The target is L-rhamnose mutarotase from the Terrabacteria group, possibly a single domain of it: MQRVAFRLRVKPERLDEYIALHAAVWPELLSDLTAAGYRNYSIFADGPDLFGYLECDDWDAAGAAMSSSDANRRWQVWMSEFLETPVDPAAGQPLNLLRQVFFLE

The starting design is a 63-residue minibinder: DEEREEEIEEIAEILKEILKEAKESGDTTTIEIVKVIFRYLKEGNYEMAVAVFESLLEFLRRQ

Backbone model:
């Protein structure tokens, strides 16, 4: 099991829209994320600075699975209008990954 | 075209009702999604307006 944390940044003037749209993520995309093996996937916002956390068994395999999702491709193209930070264009995976420095079971 | 215009008009009418109900209940998430759709309609980006509208309907169905 891998615990993956990442950072994103949203254009400040688009933040409220971005947050609202994430309450209504497309059902097909939710299904594809689940099938790719993502679990406990959360995104937190501190103003325009976003922090994501998810769990999976294999980050690279999940990215490969997501690279075949048409829903993911369409969603990532759309979300690129809001983001200031780069995302892997094929997998839709954030590039700014964080190092885990503490864990309590 | 005629089918596109009728679809856009129907979407706009439904959005007005959704917005009215969202304002009455204080549902700020729905209000913001509706604003996104109206902006796409105003910009003439009907493909995106329809796509976001379908996302809104699914969101509301799950509530």

The site on the target is mostly helical. Charged R14, D16 and E17 lead into a nonpolar stretch around A20, L21 and A24. Further along lie W26, P27 and W78, with R74 and E81 nearby. The binder faces this surface with helices 2 and 3.

All structures and outcomes here are computed rather than measured, with shifts in binding reflecting how favorable each predicted interface appears. Each trial changes the binder and is compared with the parent sequence, the best design so far.

## Trial 1: Y40N and M48S

Binder Y40, on helix 2, hydrogen-bonds to target W78 and E81, while M48, on helix 3, rests against W78. Together, Y40N and M48S decrease the predicted affinity. The variant has no reliable placement, perhaps because the shorter side chains leave W78 uncovered. The parent sequence stays.

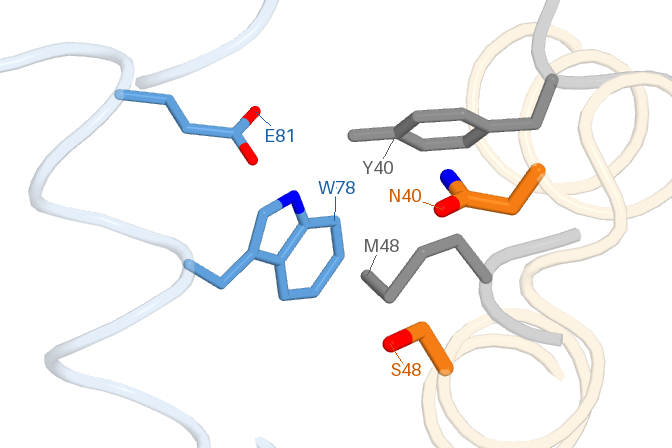
Y40N and M48S near target W78 and E81, with old side chains gray, new ones orange and target residues blue. Here and below, any dashes link polar atoms that lie close in one sampled model; some don't hold up in repeat predictions, and the text doesn't count them.

## Trial 2: M48L

Leucine replaces the methionine lying against target W78. The M48L variant is likely to bind about as well as the parent sequence. L48 touches target W26 as well as W78, suggesting that one nonpolar side chain can stand in for the other. The change is not kept.

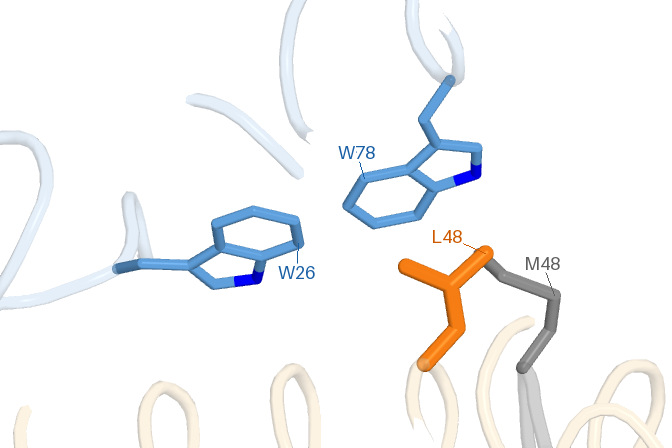
M48L beside target W26 and W78.

## Trial 3: R39I and E58A

Binder R39, on helix 2, forms a salt bridge with target E17 close to the similarly positive R14; E58, on helix 3, touches target P27. With R39I and E58A, binding is expected to decrease. No dependable arrangement emerges. Losing the salt bridge may matter, but the two changes cannot be separated, and both are dropped.

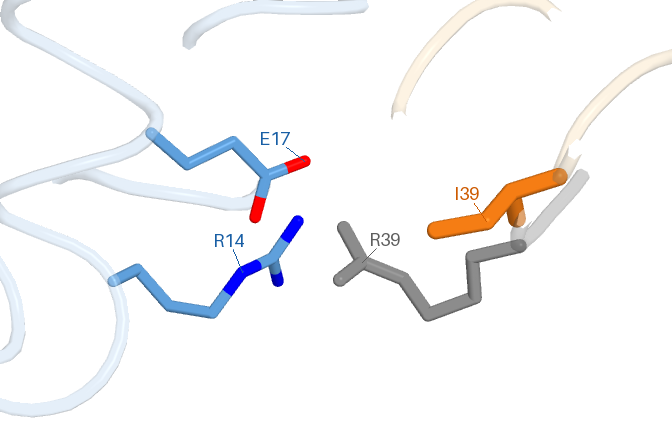
R39I near target R14 and E17.

## Trial 4: S25A and F59Y

Binder S25, on helix 1, has no consistent target contact, whereas F59, on helix 3, lies over target A23 and A24. S25A and F59Y leave predicted affinity essentially unaltered. Binder A25 remains unengaged, Y59 covers the same alanines, and R62 gains a hydrogen bond to the backbone of target A23. Either ring seems to serve, and the parent sequence stays.

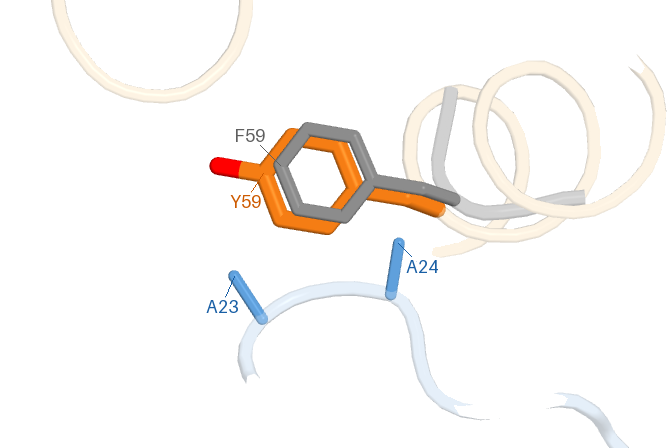
F59Y beside target A23 and A24.

## Trial 5: E32I

Isoleucine replaces a helix 2 glutamate that touches target A20. The E32I variant is predicted to bind far more avidly and becomes the parent sequence. I32 contacts target D16, E17 and A20, and binder A51 now meets target W26. The change probably both removes a negative charge from an acidic neighborhood and supplies a branched hydrocarbon that fits against the carbon atoms of these residues.

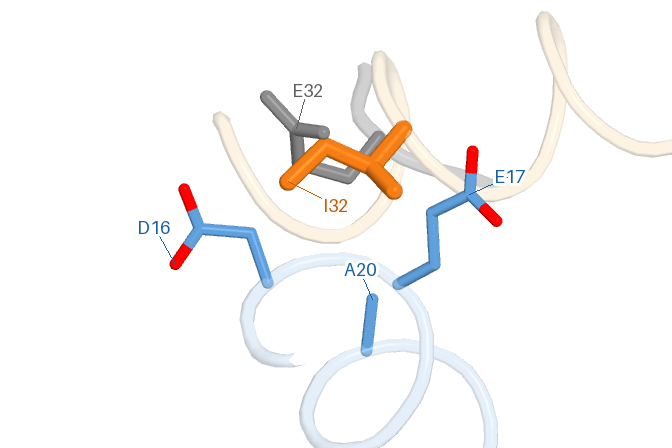
E32I beside target D16, E17 and A20.

## Trial 6: Y40I and S55F

Binder Y40 lies against target W78 and hydrogen-bonds to it. S55, on helix 3, touches target A24 and W26 and hydrogen-bonds to the A24 backbone. With Y40I and S55F, binding is expected to fall sharply. The binder can no longer be placed with confidence; lost hydrogen bonds or crowding at position 55 could be responsible. Neither change is kept.

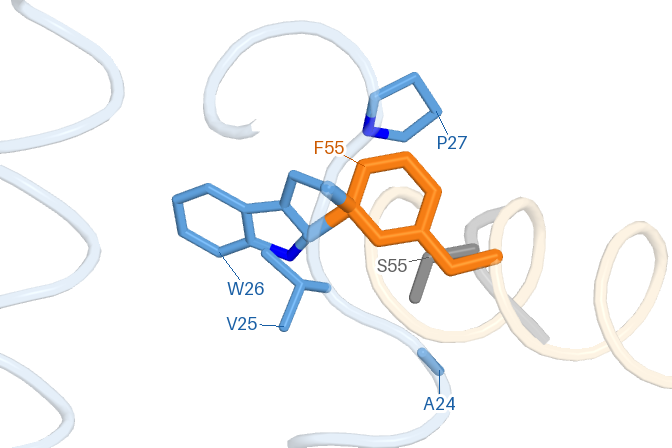
S55F near target A24, V25, W26 and P27.

## Trial 7: M48R and V52T

Binder M48 and V52, a turn apart on helix 3, both contact target W78. M48R and V52T increase the predicted affinity, and both enter the parent sequence. Each retains the W78 contact and adds a polar one: R48 forms a salt bridge with target E81, and T52 hydrogen-bonds to target W26.

Elsewhere, binder V36 reaches target W78, E47 pairs with target R74, and S55 hydrogen-bonds to the backbone of target W26. Adding polar partners without giving up packing plausibly explains the gain, which belongs to the pair.

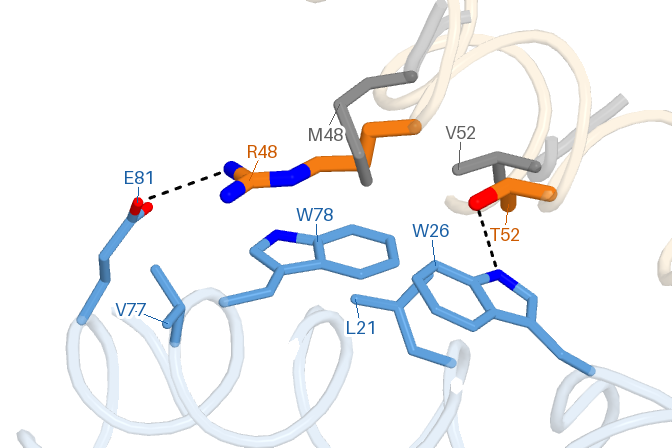
M48R and V52T among target L21, W26, V77, W78 and E81.

## Trial 8: R48S

Serine replaces the arginine that spans target W78 and E81. The R48S variant is predicted to bind far less avidly and is discarded. S48 only grazes target W26 and R74, and binder T52 loses its W78 contact. Although binder V36 and S55 find new contacts, serine appears too short to do arginine's work.

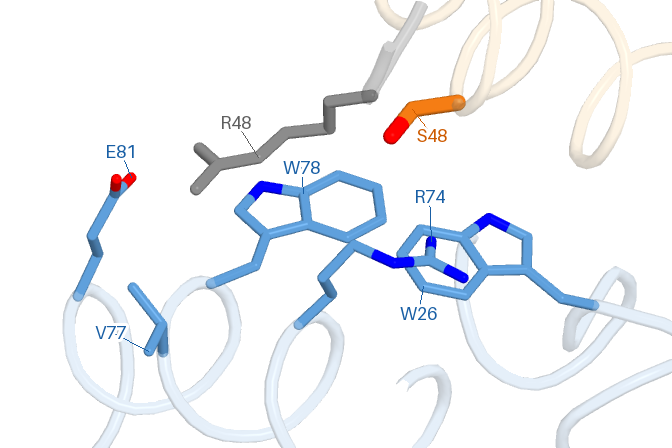
R48S near target W26, R74, W78 and E81.

## Trial 9: R48F and L56F

Binder R48 engages target W78 and E81, while L56, also on helix 3, only brushes target A24. With R48F and L56F, binding is expected to drop steeply. No reliable complex results. Phenylalanine cannot form the salt bridge, and either ring might crowd its surroundings. The parent sequence stays.

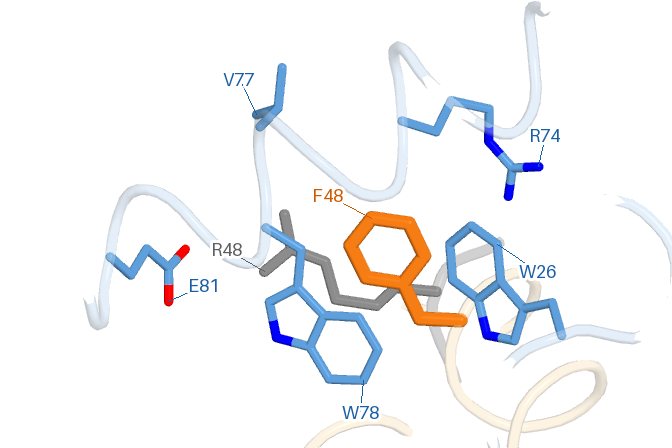
R48F near target W26, R74, W78 and E81.

## Trial 10: A51D

Binder A51, on helix 3, sits against target W26. The A51D change does not appreciably alter predicted affinity and is not kept. D51 retains that contact and forms a salt bridge with target R74, but binder S55 loses its hydrogen bond to the W26 backbone. Gain and loss may cancel.

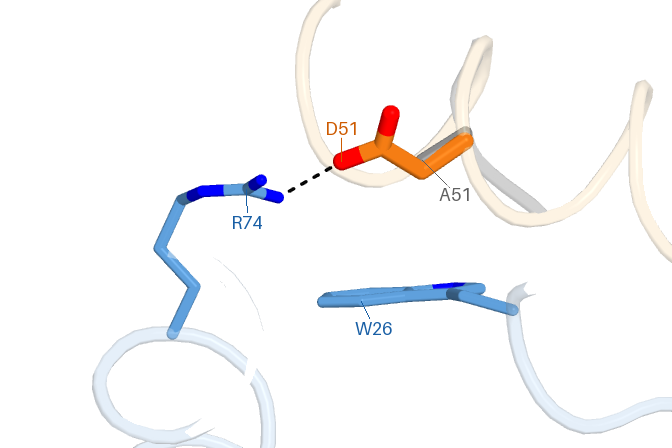
A51D beside target W26 and R74.

## Trial 11: T29F and S55I

Binder T29, on helix 2, touches target A20, and S55 nestles against target A24 and W26. The variant carrying T29F and S55I is predicted to bind far less avidly and is dropped. F29 meets target I19 and A23, while I55 reaches target L21, A24, W26, W75 and W78. However, binder E47 loses its salt bridge, T52 its hydrogen bond and V36 its W78 contact. The added bulk may push established partners apart.

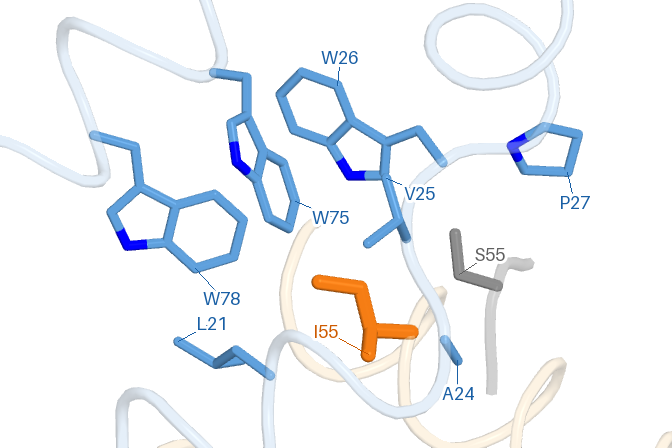
S55I among target L21, A24, W26, W75 and W78.

## Trial 12: R39E and A51I

Binder R39 pairs with target E17, and A51 touches target W26. With R39E and A51I, binding is expected to decrease, so the parent sequence stays. I51 still meets W26, but E39 finds no lasting partner. Reversing the charge beside E17 is a plausible cause, though A51I may contribute.

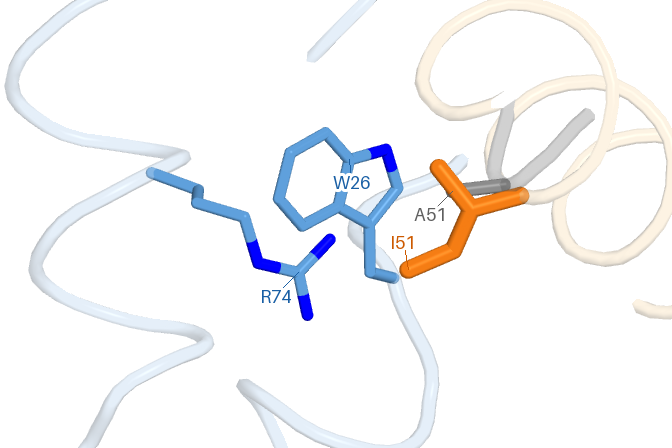
A51I beside target W26 and R74.

## Trial 13: T29I and R48Y

Binder T29 contacts target A20, and R48 contacts target W78 and E81. T29I and R48Y greatly decrease the predicted affinity, and neither is kept. I29 stays on A20, while Y48 lies against target W26 and W78 without the E81 salt bridge. That loss may contribute, but M48 also lacks the bridge, so the contacts do not fully explain so large a fall.

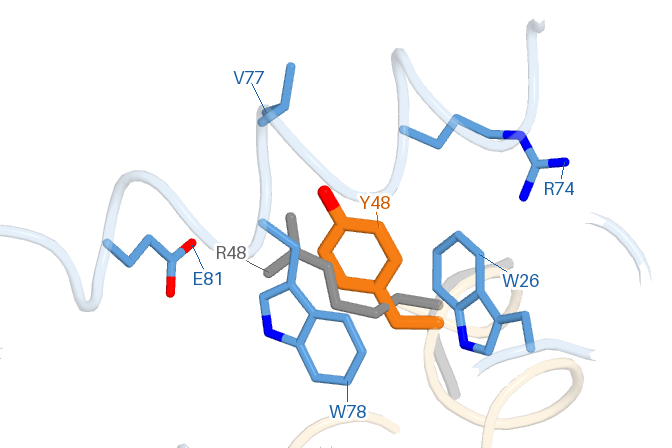
R48Y near target W26, R74, W78 and E81.

## Trial 14: R62Y

Binder R62, at the end of helix 3, has no persistent target contact in the parent sequence. The R62Y variant is likely to bind about equally well. Y62 is similarly unengaged, which probably explains the indifference. The change is not kept.

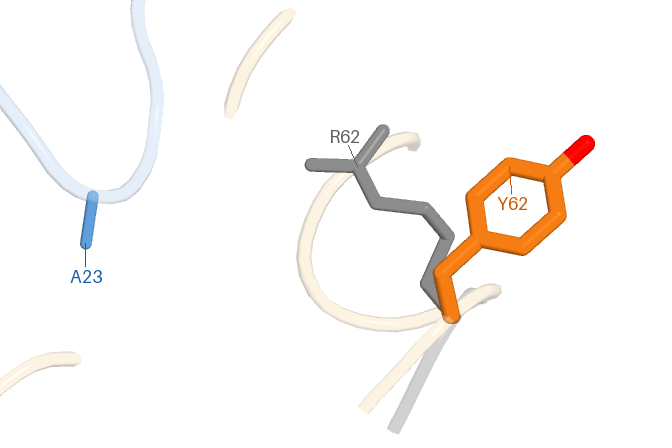
R62Y near target A23.

## Trial 15: I32N

Asparagine replaces the isoleucine covering target D16, E17 and A20. With I32N, binding is expected to weaken greatly. N32 only skims A20, and the binder shifts: I33 gains target A24, but T29 leaves target A20 and T52 leaves target W78. A polar amide seems a poor substitute for hydrocarbon here, even without glutamate's charge. I32 stays.

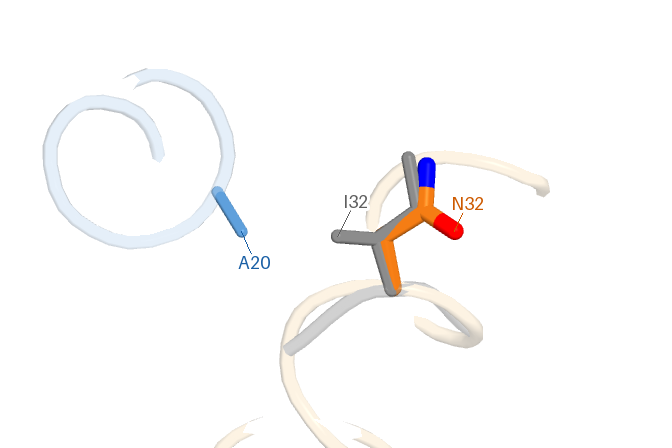
I32N near target A20, with the old binder laid onto the new pose.

## Trial 16: I32V

Valine shortens the same isoleucine, which spans target D16, E17 and A20, by one carbon. The I32V change decreases predicted affinity and is dropped. V32 retains E17 and A20 but misses D16, suggesting that reach matters alongside nonpolar character.

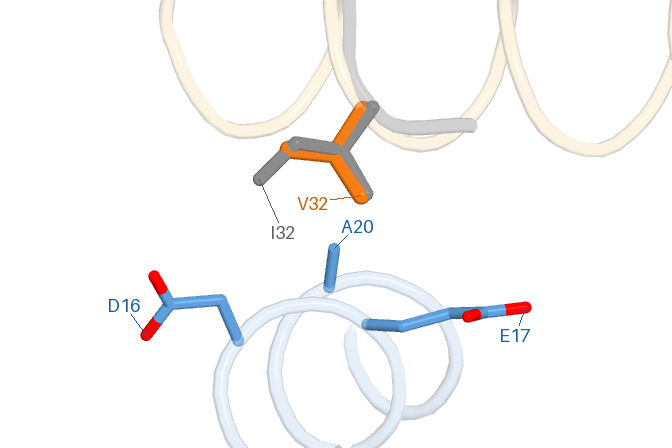
I32V beside target D16, E17 and A20.

## Trial 17: S55G

Glycine replaces the serine that touches target A24 and W26 and hydrogen-bonds to the W26 backbone. The S55G variant is predicted to bind more avidly and becomes the parent sequence. G55 itself makes only faint contact, but binder I33 gains target A24, V36 gains target L21, and E54 gains target P27. Removing the side chain probably lets the helices settle closer, outweighing the lost hydrogen bond.

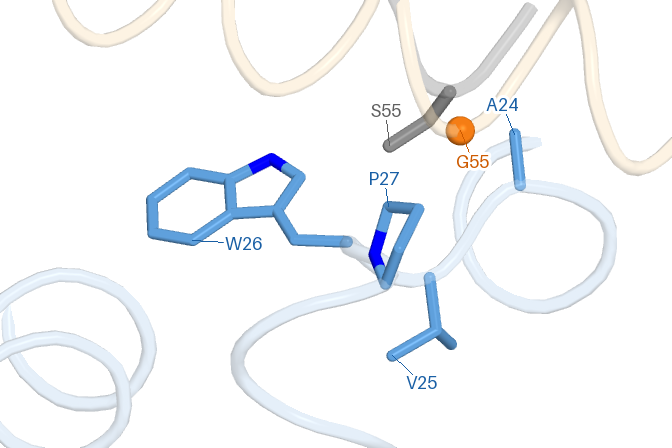
S55G beside target A24, V25, W26 and P27.

## Trial 18: A51D

A51D returns, now alongside G55, with binder A51 still against target W26. Binding is expected to stay level, and the parent sequence is retained. D51 again touches W26 and pairs with target R74. Binder E58 and F59 gain contacts while I33 and V36 lose their newest ones, so the salt bridge again seems to come with a trade.

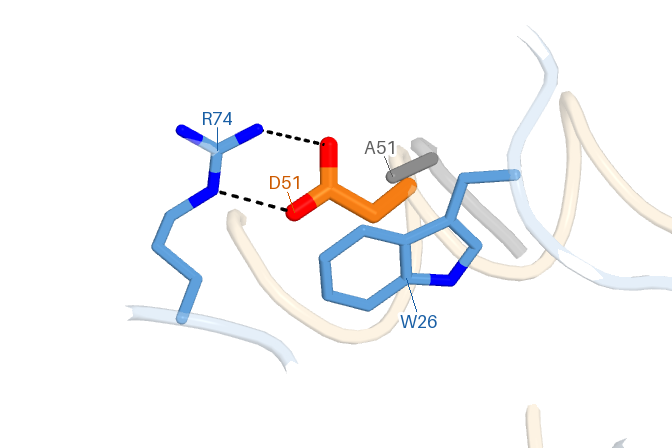
A51D near target W26 and R74.

## Trial 19: I32V and I33Y

On helix 2, binder I32 covers target D16, E17 and A20, and I33 covers target A20 and A24. I32V and I33Y greatly decrease the predicted affinity, leaving no trustworthy placement. Valine alone is unfavorable in trial 16, and tyrosine may add crowding against the two alanines. Both changes are discarded.

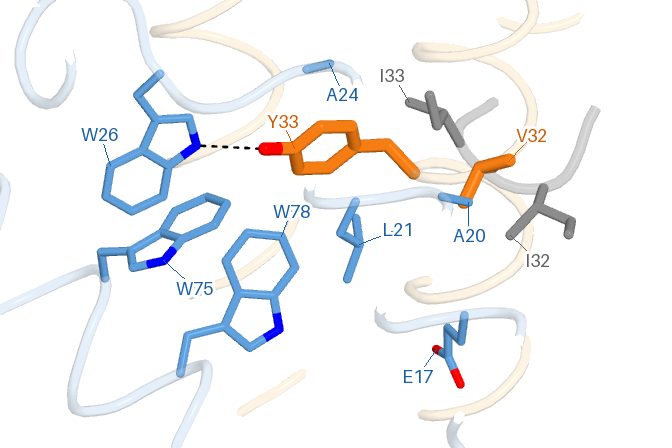
I32V and I33Y near target E17, A20, L21, A24 and W26.

## The final design

The best design carries E32I, M48R, V52T and S55G. Its modelled interface is confident, and it is predicted to bind far better than the start.

Its sequence is: DEEREEEIEEIAEILKEILKEAKESGDTTTIIIVKVIFRYLKEGNYERAVATFEGLLEFLRRQ

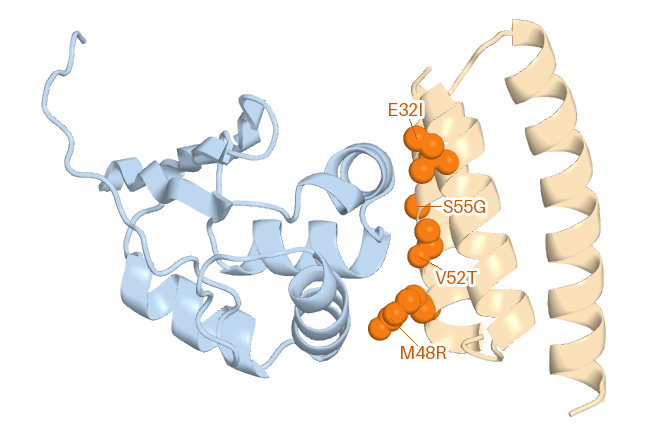
The final complex, with the target pale blue, the binder pale orange and side chains that differ from the start as orange spheres.

## What this target wants

On binder helix 2, the predictions favor isoleucine at position 32, nonpolar and long enough to span target D16, E17 and A20. Binder I33 and V36 extend this packing. They also favor keeping R39 opposite target E17 and Y40 against target W78, although neither is changed alone.

On helix 3, the predictions favor combining packing with polar bonds: arginine at 48 for target W78 and E81, together with threonine at 52 for target W26 and W78. At 55, facing the target loop around A24 to W26, glycine fares best of the residues tried.

The changes to avoid are polar or shorter residues at 32 and serine at 48. Aromatics at 33 or 48 and bulky residues at 55 also fare poorly, though only tested in pairs. Extra contacts do not guarantee a predicted gain: a salt bridge from binder position 51 to target R74 brings none, apparently because other contacts are given up.